Biochemist: The target is a PadR family transcriptional regulator from an Aquificota bacterium: MEVTVGPHGWGYGGGWGKRGEWMALWVLVMVAEGPVHGYEILTRLREAGIPLNPGTLYRTLRTLEAQGLVESRWVMCGGPARRLYRITPQGWAHLRELRDLLQEQKRALEEVMERINKLG

The starting design is a 78-residue minibinder: QFSEEELDFDEEEFKDYAEDWLAMREAYKNSEGFKEYAEEALKEIRLAIKQLTKKNPSAKSKFSGLEKEVEKIIEEAQ

Predicted structure:
């Protein structure tokens, strides 16, 4: 169960383009963790509790690529070529901006939780 | 969340998706979880073909071989 609090509407039902932008953030994070193929991203998303069907993941990756946040190339490793995704400098810059915003939201949440804990 | 708008491919986009999926098969067919991935892809491929066929009836015969190939892959992955 994800609980999000943010001044700019980040989270369920708010601000930041709802499910599409939230899914794109997770996909960008998974790509940033290292060059990956689509199947690996799908597996990692499922393990993180963010179920995404293969077609939606494909479209999300192609959209991120069109925005310049990721890039892909076909890689040949003794078999049919496969598409490998990696984050771009622009993608890293985007993630850093998002991290800064998320850090402010996290600090605010920690303050509220600390005050609740002092009541008990 | 699974919706028709997420699967409303045009034919060119669908071909690219299908080719990308099939290319990954050889690298990952023996990987843990590949069967579940393939089953989800089959559901999408079936829906996409149905939607494409509504727009252009020739799409059914054009893509029926793809559907059967994925079905065979899933059966062999068990």
């Amino acid at each position: 169960m994800e609980v999000t609090v943010g001044p700019h509407g980040w989270g369920y039902g708010g601000g930041w383009g709802k499910r599409g932008e939230w899914m794109a953030l997770w996909v960008l994070v998974m790509v940033a963790e290292g060059p990956v193929h689509g199947y690996e991203i799908l597996t990692r998303l499922r393990e993180a509790g963010i179920p995404l069907n293969p077609g939606t993941l494909y479209r999300t990756l192609r959209t991120l690529e069109a925005q310049g946040l990721v890039e892909s190339r076909w890689v040949m490793c003794g078999g049919p070529a496969r598409r490998l995704y990696r984050i771009t400098p622009q993608g890293w810059a985007h993630l850093r901006e998002l991290r800064d915003l998320l850090q402010e939201q996290k600090r605010a949440l920690e303050e509220v939780m600390e005050r609740i804990n002092k009541l008990g | 969340q699974f919706s028709e708008e997420e699967l409303d491919f045009d034919e060119e986009e669908f071909k690219d998706y299908a080719e990308d999926w099939l290319a990954m098969r050889e690298a990952y067919k023996n990987s843990e979880g590949f069967k579940e991935y393939a089953e989800e892809a089959l559901k999408e491929i079936r829906l996409a073909i149905k939607q494409l066929t509504k727009k252009n009836p020739s799409a059914k015969s054009k893509f029926s071989g793809l559907e059967k190939e994925v079905e065979k892959i899933i059966e062999e992955a068990q």

How does it sit on the target?

Structural biologist: All the structures and binding outcomes here are computed, not measured. The binder's first helix runs across the target's Y58, R83, R82 and Y39. Its second helix covers the target's Y39, L42 and P54, and its opening loop reaches target R59.

Biochemist: The first trial makes E5->K, L7->E and E13->L. Binder E5 and L7 graze target R59, and E13, in the first helix, forms a salt bridge with it. Does the binder attach better?

Structural biologist: No, it is predicted to attach less well, and no reliable pose emerges. Losing the salt bridge may contribute, but the replacements can't be separated.

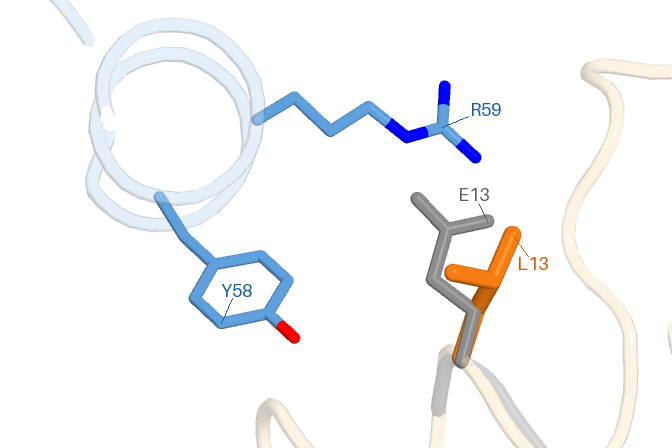
E13->L laid onto the earlier pose, with the old side chain gray, the new one orange, and target Y58 and R59 blue. Throughout, dashed lines are the polar contacts of just the one model drawn; the text follows the consensus of the predictions, so the two can differ.

Biochemist: From the start again, E13->L comes with E5->W and F9->D. Loop residue F9 rests against target Y58. Summarise the consequence.

Structural biologist: Reduced predicted binding, with no dependable pose. Both variants lack E13, which casts suspicion on that loss, though trading an aromatic ring for a charge beside target Y58 could also hurt.

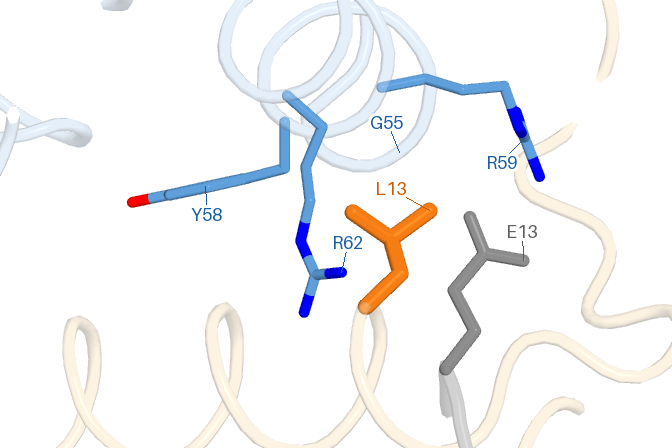
E13->L near target G55, Y58, R59 and R62.

Biochemist: Next are A23->V, A27->E and Y28->A in the first helix. A23 skims the target around W74, A27 meets its R82, and Y28 lies against its H37 and Y39 while hydrogen-bonding to its E40 and R82. Should I worry?

Structural biologist: Yes, binding is predicted to worsen, so the starting design stays. The pose is uncertain, but alanine can supply neither tyrosine's broad surface nor its side-chain hydrogen bonds, which is one plausible cause.

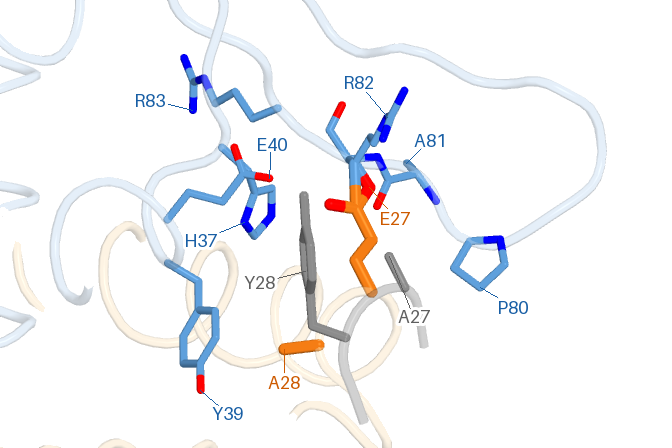
Y28->A and A27->E near target H37, Y39, E40 and R82.

Biochemist: Loop residue D8 makes a backbone hydrogen bond to target R59. Does D8->S improve attachment?

Structural biologist: No, the prediction is about as before, and D8 stays. Serine keeps the bond, as one would expect of a contact made through the backbone.

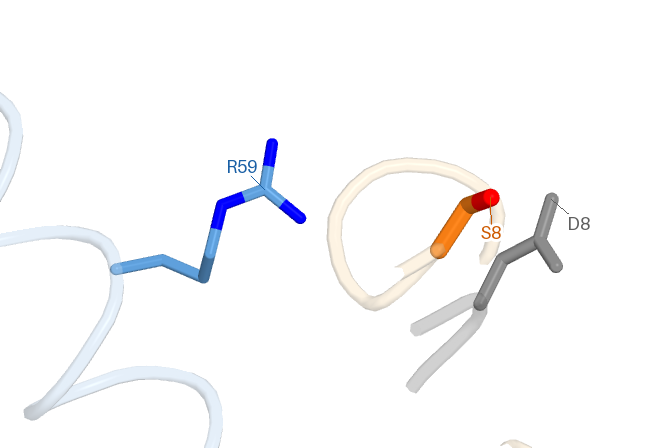
D8->S beside target R59.

Biochemist: In the first helix, D20 touches target W74 and forms a salt bridge with target R83. What does D20->G do?

Structural biologist: Predicted binding is essentially unaltered, and the replacement isn't kept. Glycine only brushes target Y39 and R82, and the pose shifts. Binder E13 and D16 lose salt bridges and D8 its backbone bond, while E5 gains a hydrogen bond to target N53 and F9 meets target P54 and G55. These changes may offset each other.

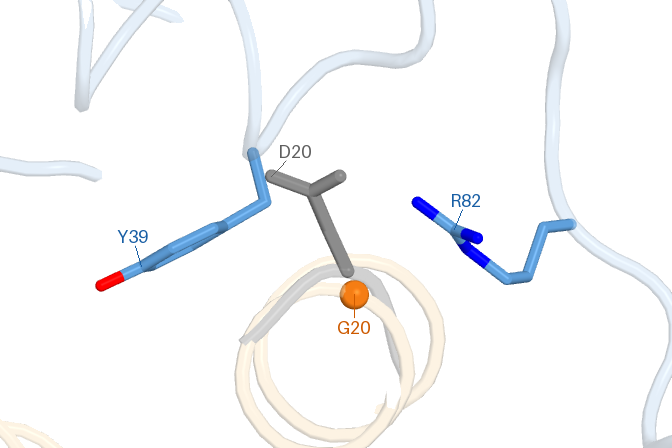
D20->G near target Y39 and R82, with the old binder laid onto the new pose.

Biochemist: Y37, in the second helix, sits against target Y39, L42 and P54. Could Y37->F wreck binding?

Structural biologist: No, it is expected to enhance it, and this becomes the working design. Phenylalanine keeps target Y39 and L42 and exchanges P54 for T43 and R46, while binder E44 loses contact with target N53. Without its hydroxyl, the ring may settle better along that target helix.

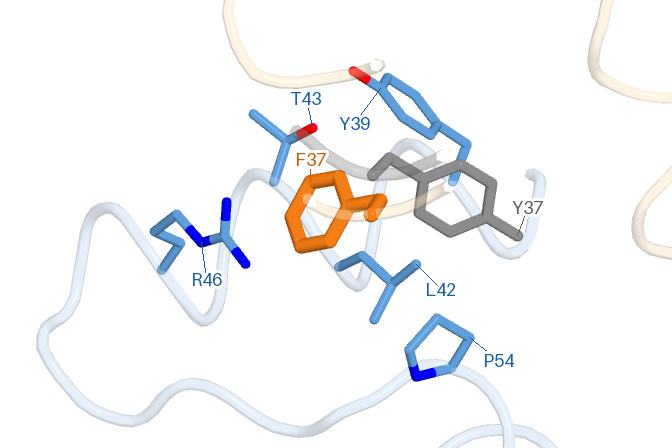
Y37->F among target Y39, L42, T43, R46 and P54.

Biochemist: Now come E32->S, F34->D and A41->L. Loop residue E32 grazes target Y39, and in the second helix F34 leans on that tyrosine and A41 on target P54. Is attachment better?

Structural biologist: No, it is predicted to be far weaker, with no trustworthy pose, so these are dropped. Aspartate may forfeit the aromatic packing, and leucine may crowd the proline.

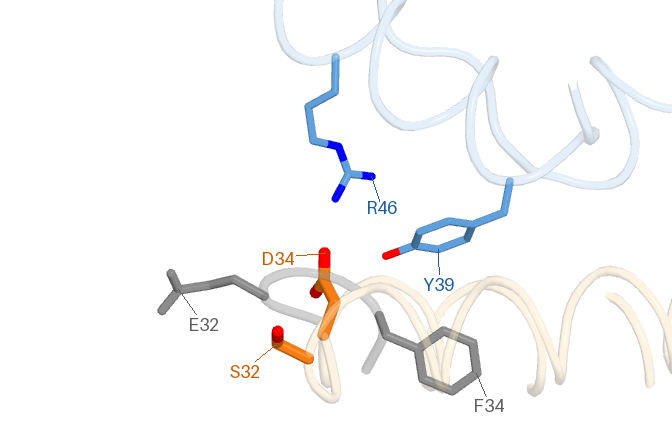
F34->D and E32->S laid onto the earlier pose, near target Y39 and R46.

Biochemist: Take Y17->F, D20->E and M24->F in the first helix. Y17 covers target P54, G55 and Y58, D20 pairs with target R83, and M24 lies on target G38 and Y39. Sum up the effect.

Structural biologist: Greatly enhanced predicted binding, and all three enter the working design. F17 keeps the same partners. E20 leaves target W74 but holds the salt bridge and adds a hydrogen bond to target Y85. F24 also reaches target R82, and binder W21 now meets target Y39 and L42. A longer acid and more aromatic surface probably fit this face better, though no single replacement can take the credit.

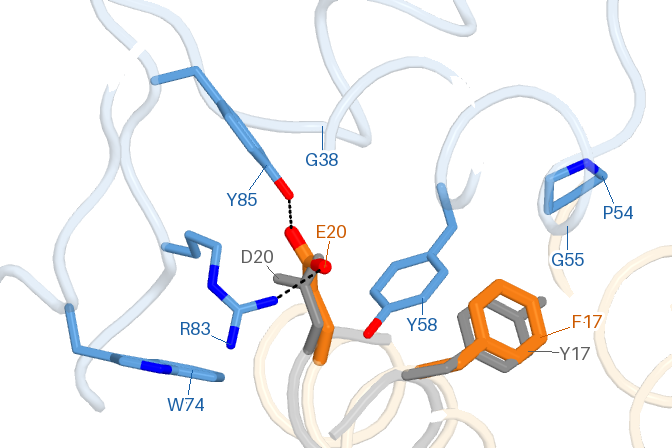
D20->E and Y17->F near target P54, G55, Y58, R83 and Y85.

Biochemist: Binder A23 now rests on target R82. Is A23->S cause for concern?

Structural biologist: No, predicted binding improves, and serine is carried forward. It touches target W74 as well as R82, although binder F24 loses its contact with that arginine. A small polar group may suit this partly polar spot, but no new hydrogen bond appears.

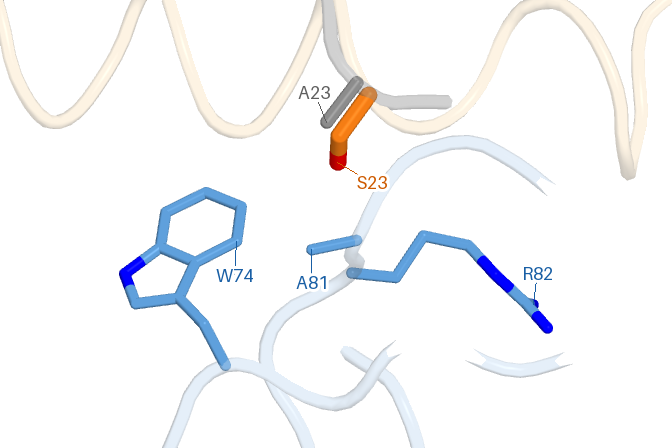
A23->S beside target W74, A81 and R82.

Biochemist: The next trial has three loop replacements, F2->L, D8->N and S31->D. F2 brushes target R19, D8 has its backbone bond to target R59, and S31 hydrogen-bonds to target Y39. Does it attach better?

Structural biologist: Yes, by prediction, and this is the new working design. L2 settles on target G55, N8 keeps the backbone bond, and D31 both bonds to and lies against target Y39. Binder L7 gains a backbone bond to target R59, and binder E40 reaches target N53. Better seated loops may explain it, though which replacement matters is unclear.

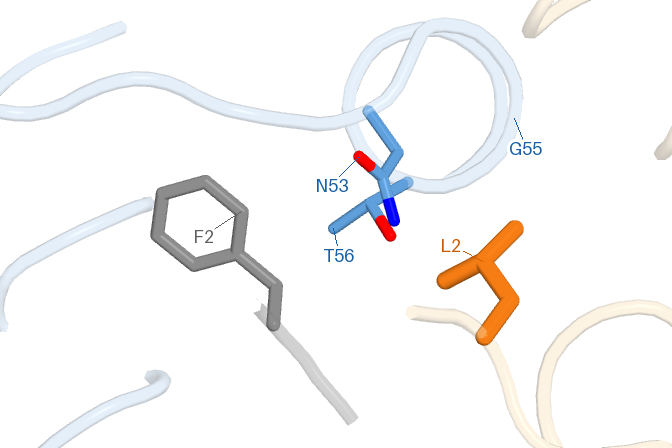
F2->L near target N53, G55 and T56, with the old binder laid onto the new pose.

Biochemist: Binder E20 engages target R83 and Y85. What is the consequence of E20->K?

Structural biologist: Sharply reduced predicted binding and no reliable pose, so E20 stays. Lysine probably repels the arginine. Since glycine is tolerated here in an earlier design, adding a long positive side chain seems costlier than simply losing the acid.

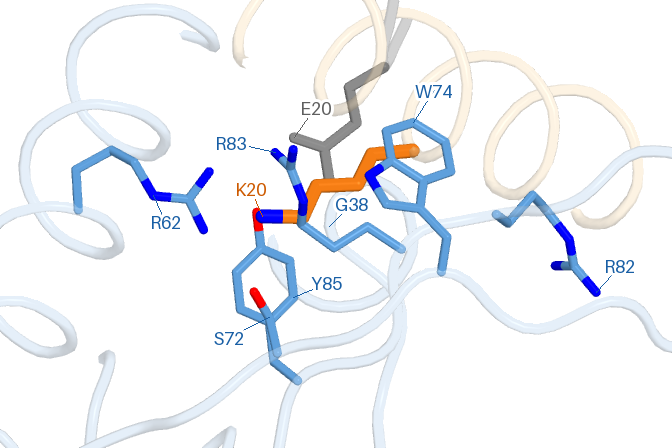
E20->K laid onto the earlier pose, near target R62, R82, R83 and Y85.

Biochemist: Binder D31 has that hydrogen bond to target Y39. Should I be uneasy about D31->A?

Structural biologist: No, it seems to leave predicted binding alone, and the working design is unchanged. Alanine hardly reaches the tyrosine, which suggests the bond is dispensable.

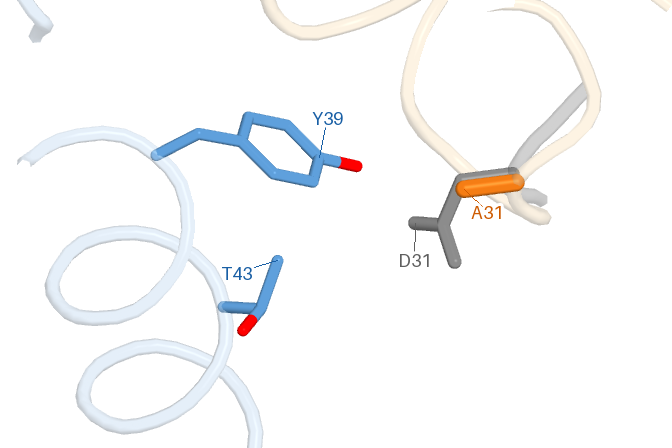
D31->A near target Y39 and T43.

Biochemist: Consider L7->I, E13->D and F37->K. L7 and E13 both hold target R59, while F37 lies against target Y39, L42, T43 and R46. Does the binder hold on better?

Structural biologist: No, its computed binding is far worse, and the variant is discarded. There is no firm pose to interpret. Lysine could be repelled by target R46, and the shorter aspartate might struggle to reach target R59.

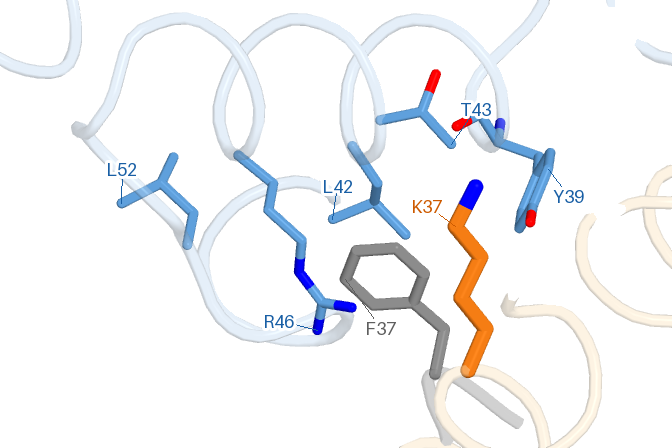
F37->K laid onto the earlier pose, near target Y39, L42, T43 and R46.

Biochemist: Then Q1->R, L7->T and F17->R. Q1 grazes target N53, L7 bonds to target R59, and F17 covers target P54, G55 and Y58. Summarise the result.

Structural biologist: Much reduced binding in the prediction, with no settled pose, so none is kept. Arginine at position 17 is a likely culprit, putting charge on a largely nonpolar patch near target R59, but it isn't tested alone.

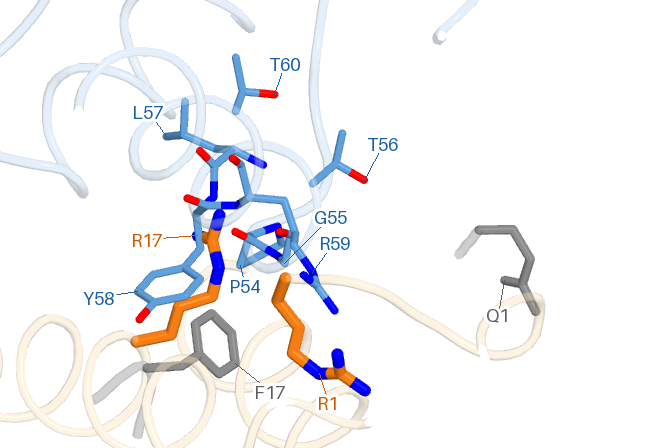
F17->R and Q1->R laid onto the earlier pose, near target P54, G55, Y58 and R59.

Biochemist: Binder A41 touches target P54. Should A41->G worry me?

Structural biologist: Yes, binding is expected to weaken, so alanine stays. Glycine makes no lasting target contact. Binder W21 loses target Y39 and L42, and binder E36 its salt bridge to target R46, despite new contacts elsewhere with target W74 and P54. The methyl group probably both fills space and steadies the helix.

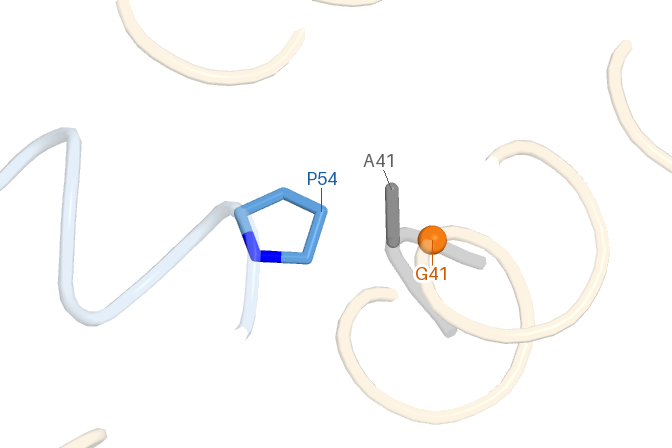
A41->G beside target P54.

Biochemist: Binder L2 rests on target G55. Is attachment better after L2->A?

Structural biologist: No, it is modelled as about the same, and L2 remains. Alanine has no steady partner, and binder W21 loses target Y39. The leucine's contact apparently contributes little.

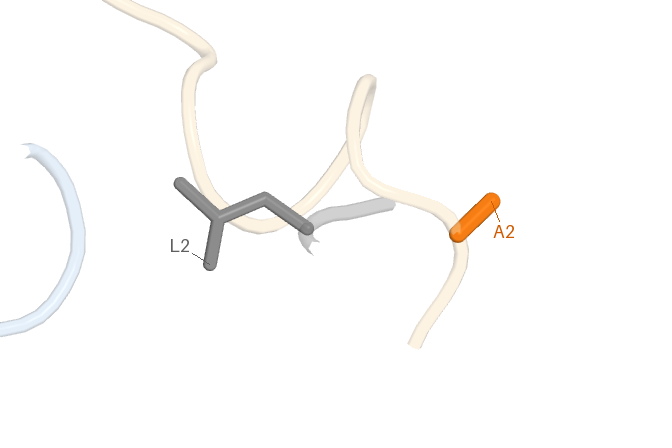
L2->A, with the old binder laid onto the new pose and no target residue close enough to draw.

Biochemist: What follows from Y28->S, E32->I and E36->L? Y28 contacts the target's Y39, E40 and R82, E32 skims its Y39, and E36, in the second helix, pairs with its R46.

Structural biologist: A large drop in predicted binding, so these are set aside. S28 still touches target Y39 but loses the hydrogen bonds, and I32 and L36 have no stable contacts. Binder W21 and A27 lose packing too, although E20 gains target R62 and W74. Losing the tyrosine's network, the salt bridge or both could account for it.

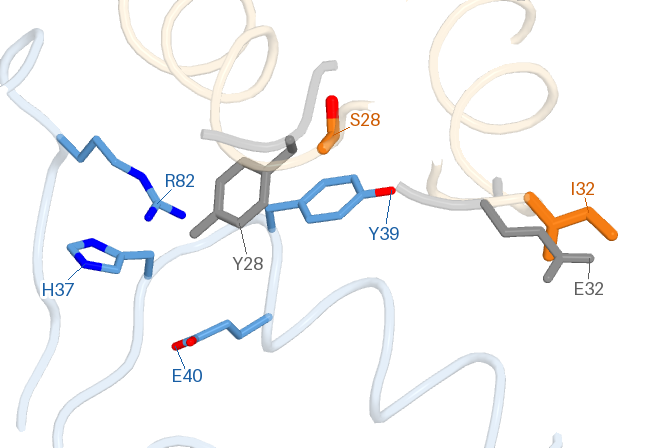
Y28->S and E32->I near target H37, Y39, E40 and R82.

Biochemist: Now Q1->W, L7->V and F37->D. Q1 brushes target N53, L7 bonds to target R59, and F37 spans target Y39, L42, T43 and R46. Should I fear for binding?

Structural biologist: No, it is predicted to stay about level, and the working design stands. W1 and V7 make no steady contacts, and binder F9, E26 and D31 each lose an interaction. But D37 still touches target Y39 and L42, hydrogen-bonds to that tyrosine and forms a salt bridge with target R46. Those polar bonds may make up for the ring.

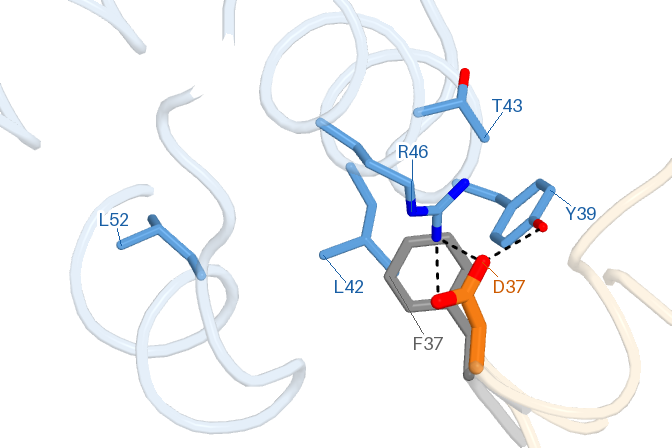
F37->D among target Y39, L42, T43 and R46.

Biochemist: Which design comes out best overall?

Structural biologist: The one carrying F2->L, D8->N, Y17->F, D20->E, A23->S, M24->F, S31->D and Y37->F. Its interface is confidently modelled, and its predicted binding is far better than the starting design's. Its sequence is: QLSEEELNFDEEEFKDFAEEWLSFREAYKNDEGFKEFAEEALKEIRLAIKQLTKKNPSAKSKFSGLEKEVEKIIEEAQ

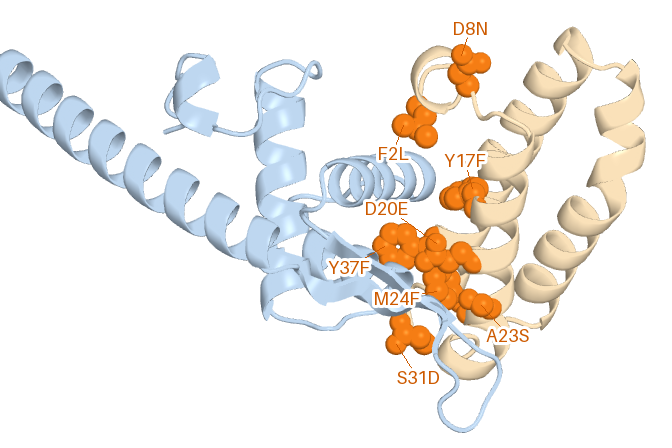
The final complex, with the target pale blue, the binder pale orange and the side chains that differ from the start as orange spheres.

Biochemist: So what does this target want from a binder?

Structural biologist: The predictions favor aromatic packing bordered by acids that meet the target's arginines. Binder F17 covers target P54, G55 and Y58, while W21, F24, Y28, F34 and F37 gather around target Y39, with Y28 also bonding to target E40 and R82. Binder E13 pairs with target R59, D16 and E20 with target R83, and E36 with target R46. Many of these change only in groups or not at all, so their individual weight is inferred.

Single replacements favor phenylalanine over tyrosine at binder position 37, serine over alanine at 23, and alanine over glycine at 41. Positions 2, 8 and 31 look forgiving, and 37 accepts aspartate in one combination. The predictions argue against stripping the rings from 28 and 34 or the glutamate from 13, and especially against positive charge facing this arginine-rich surface, clearly at 20 and probably at 17 and 37.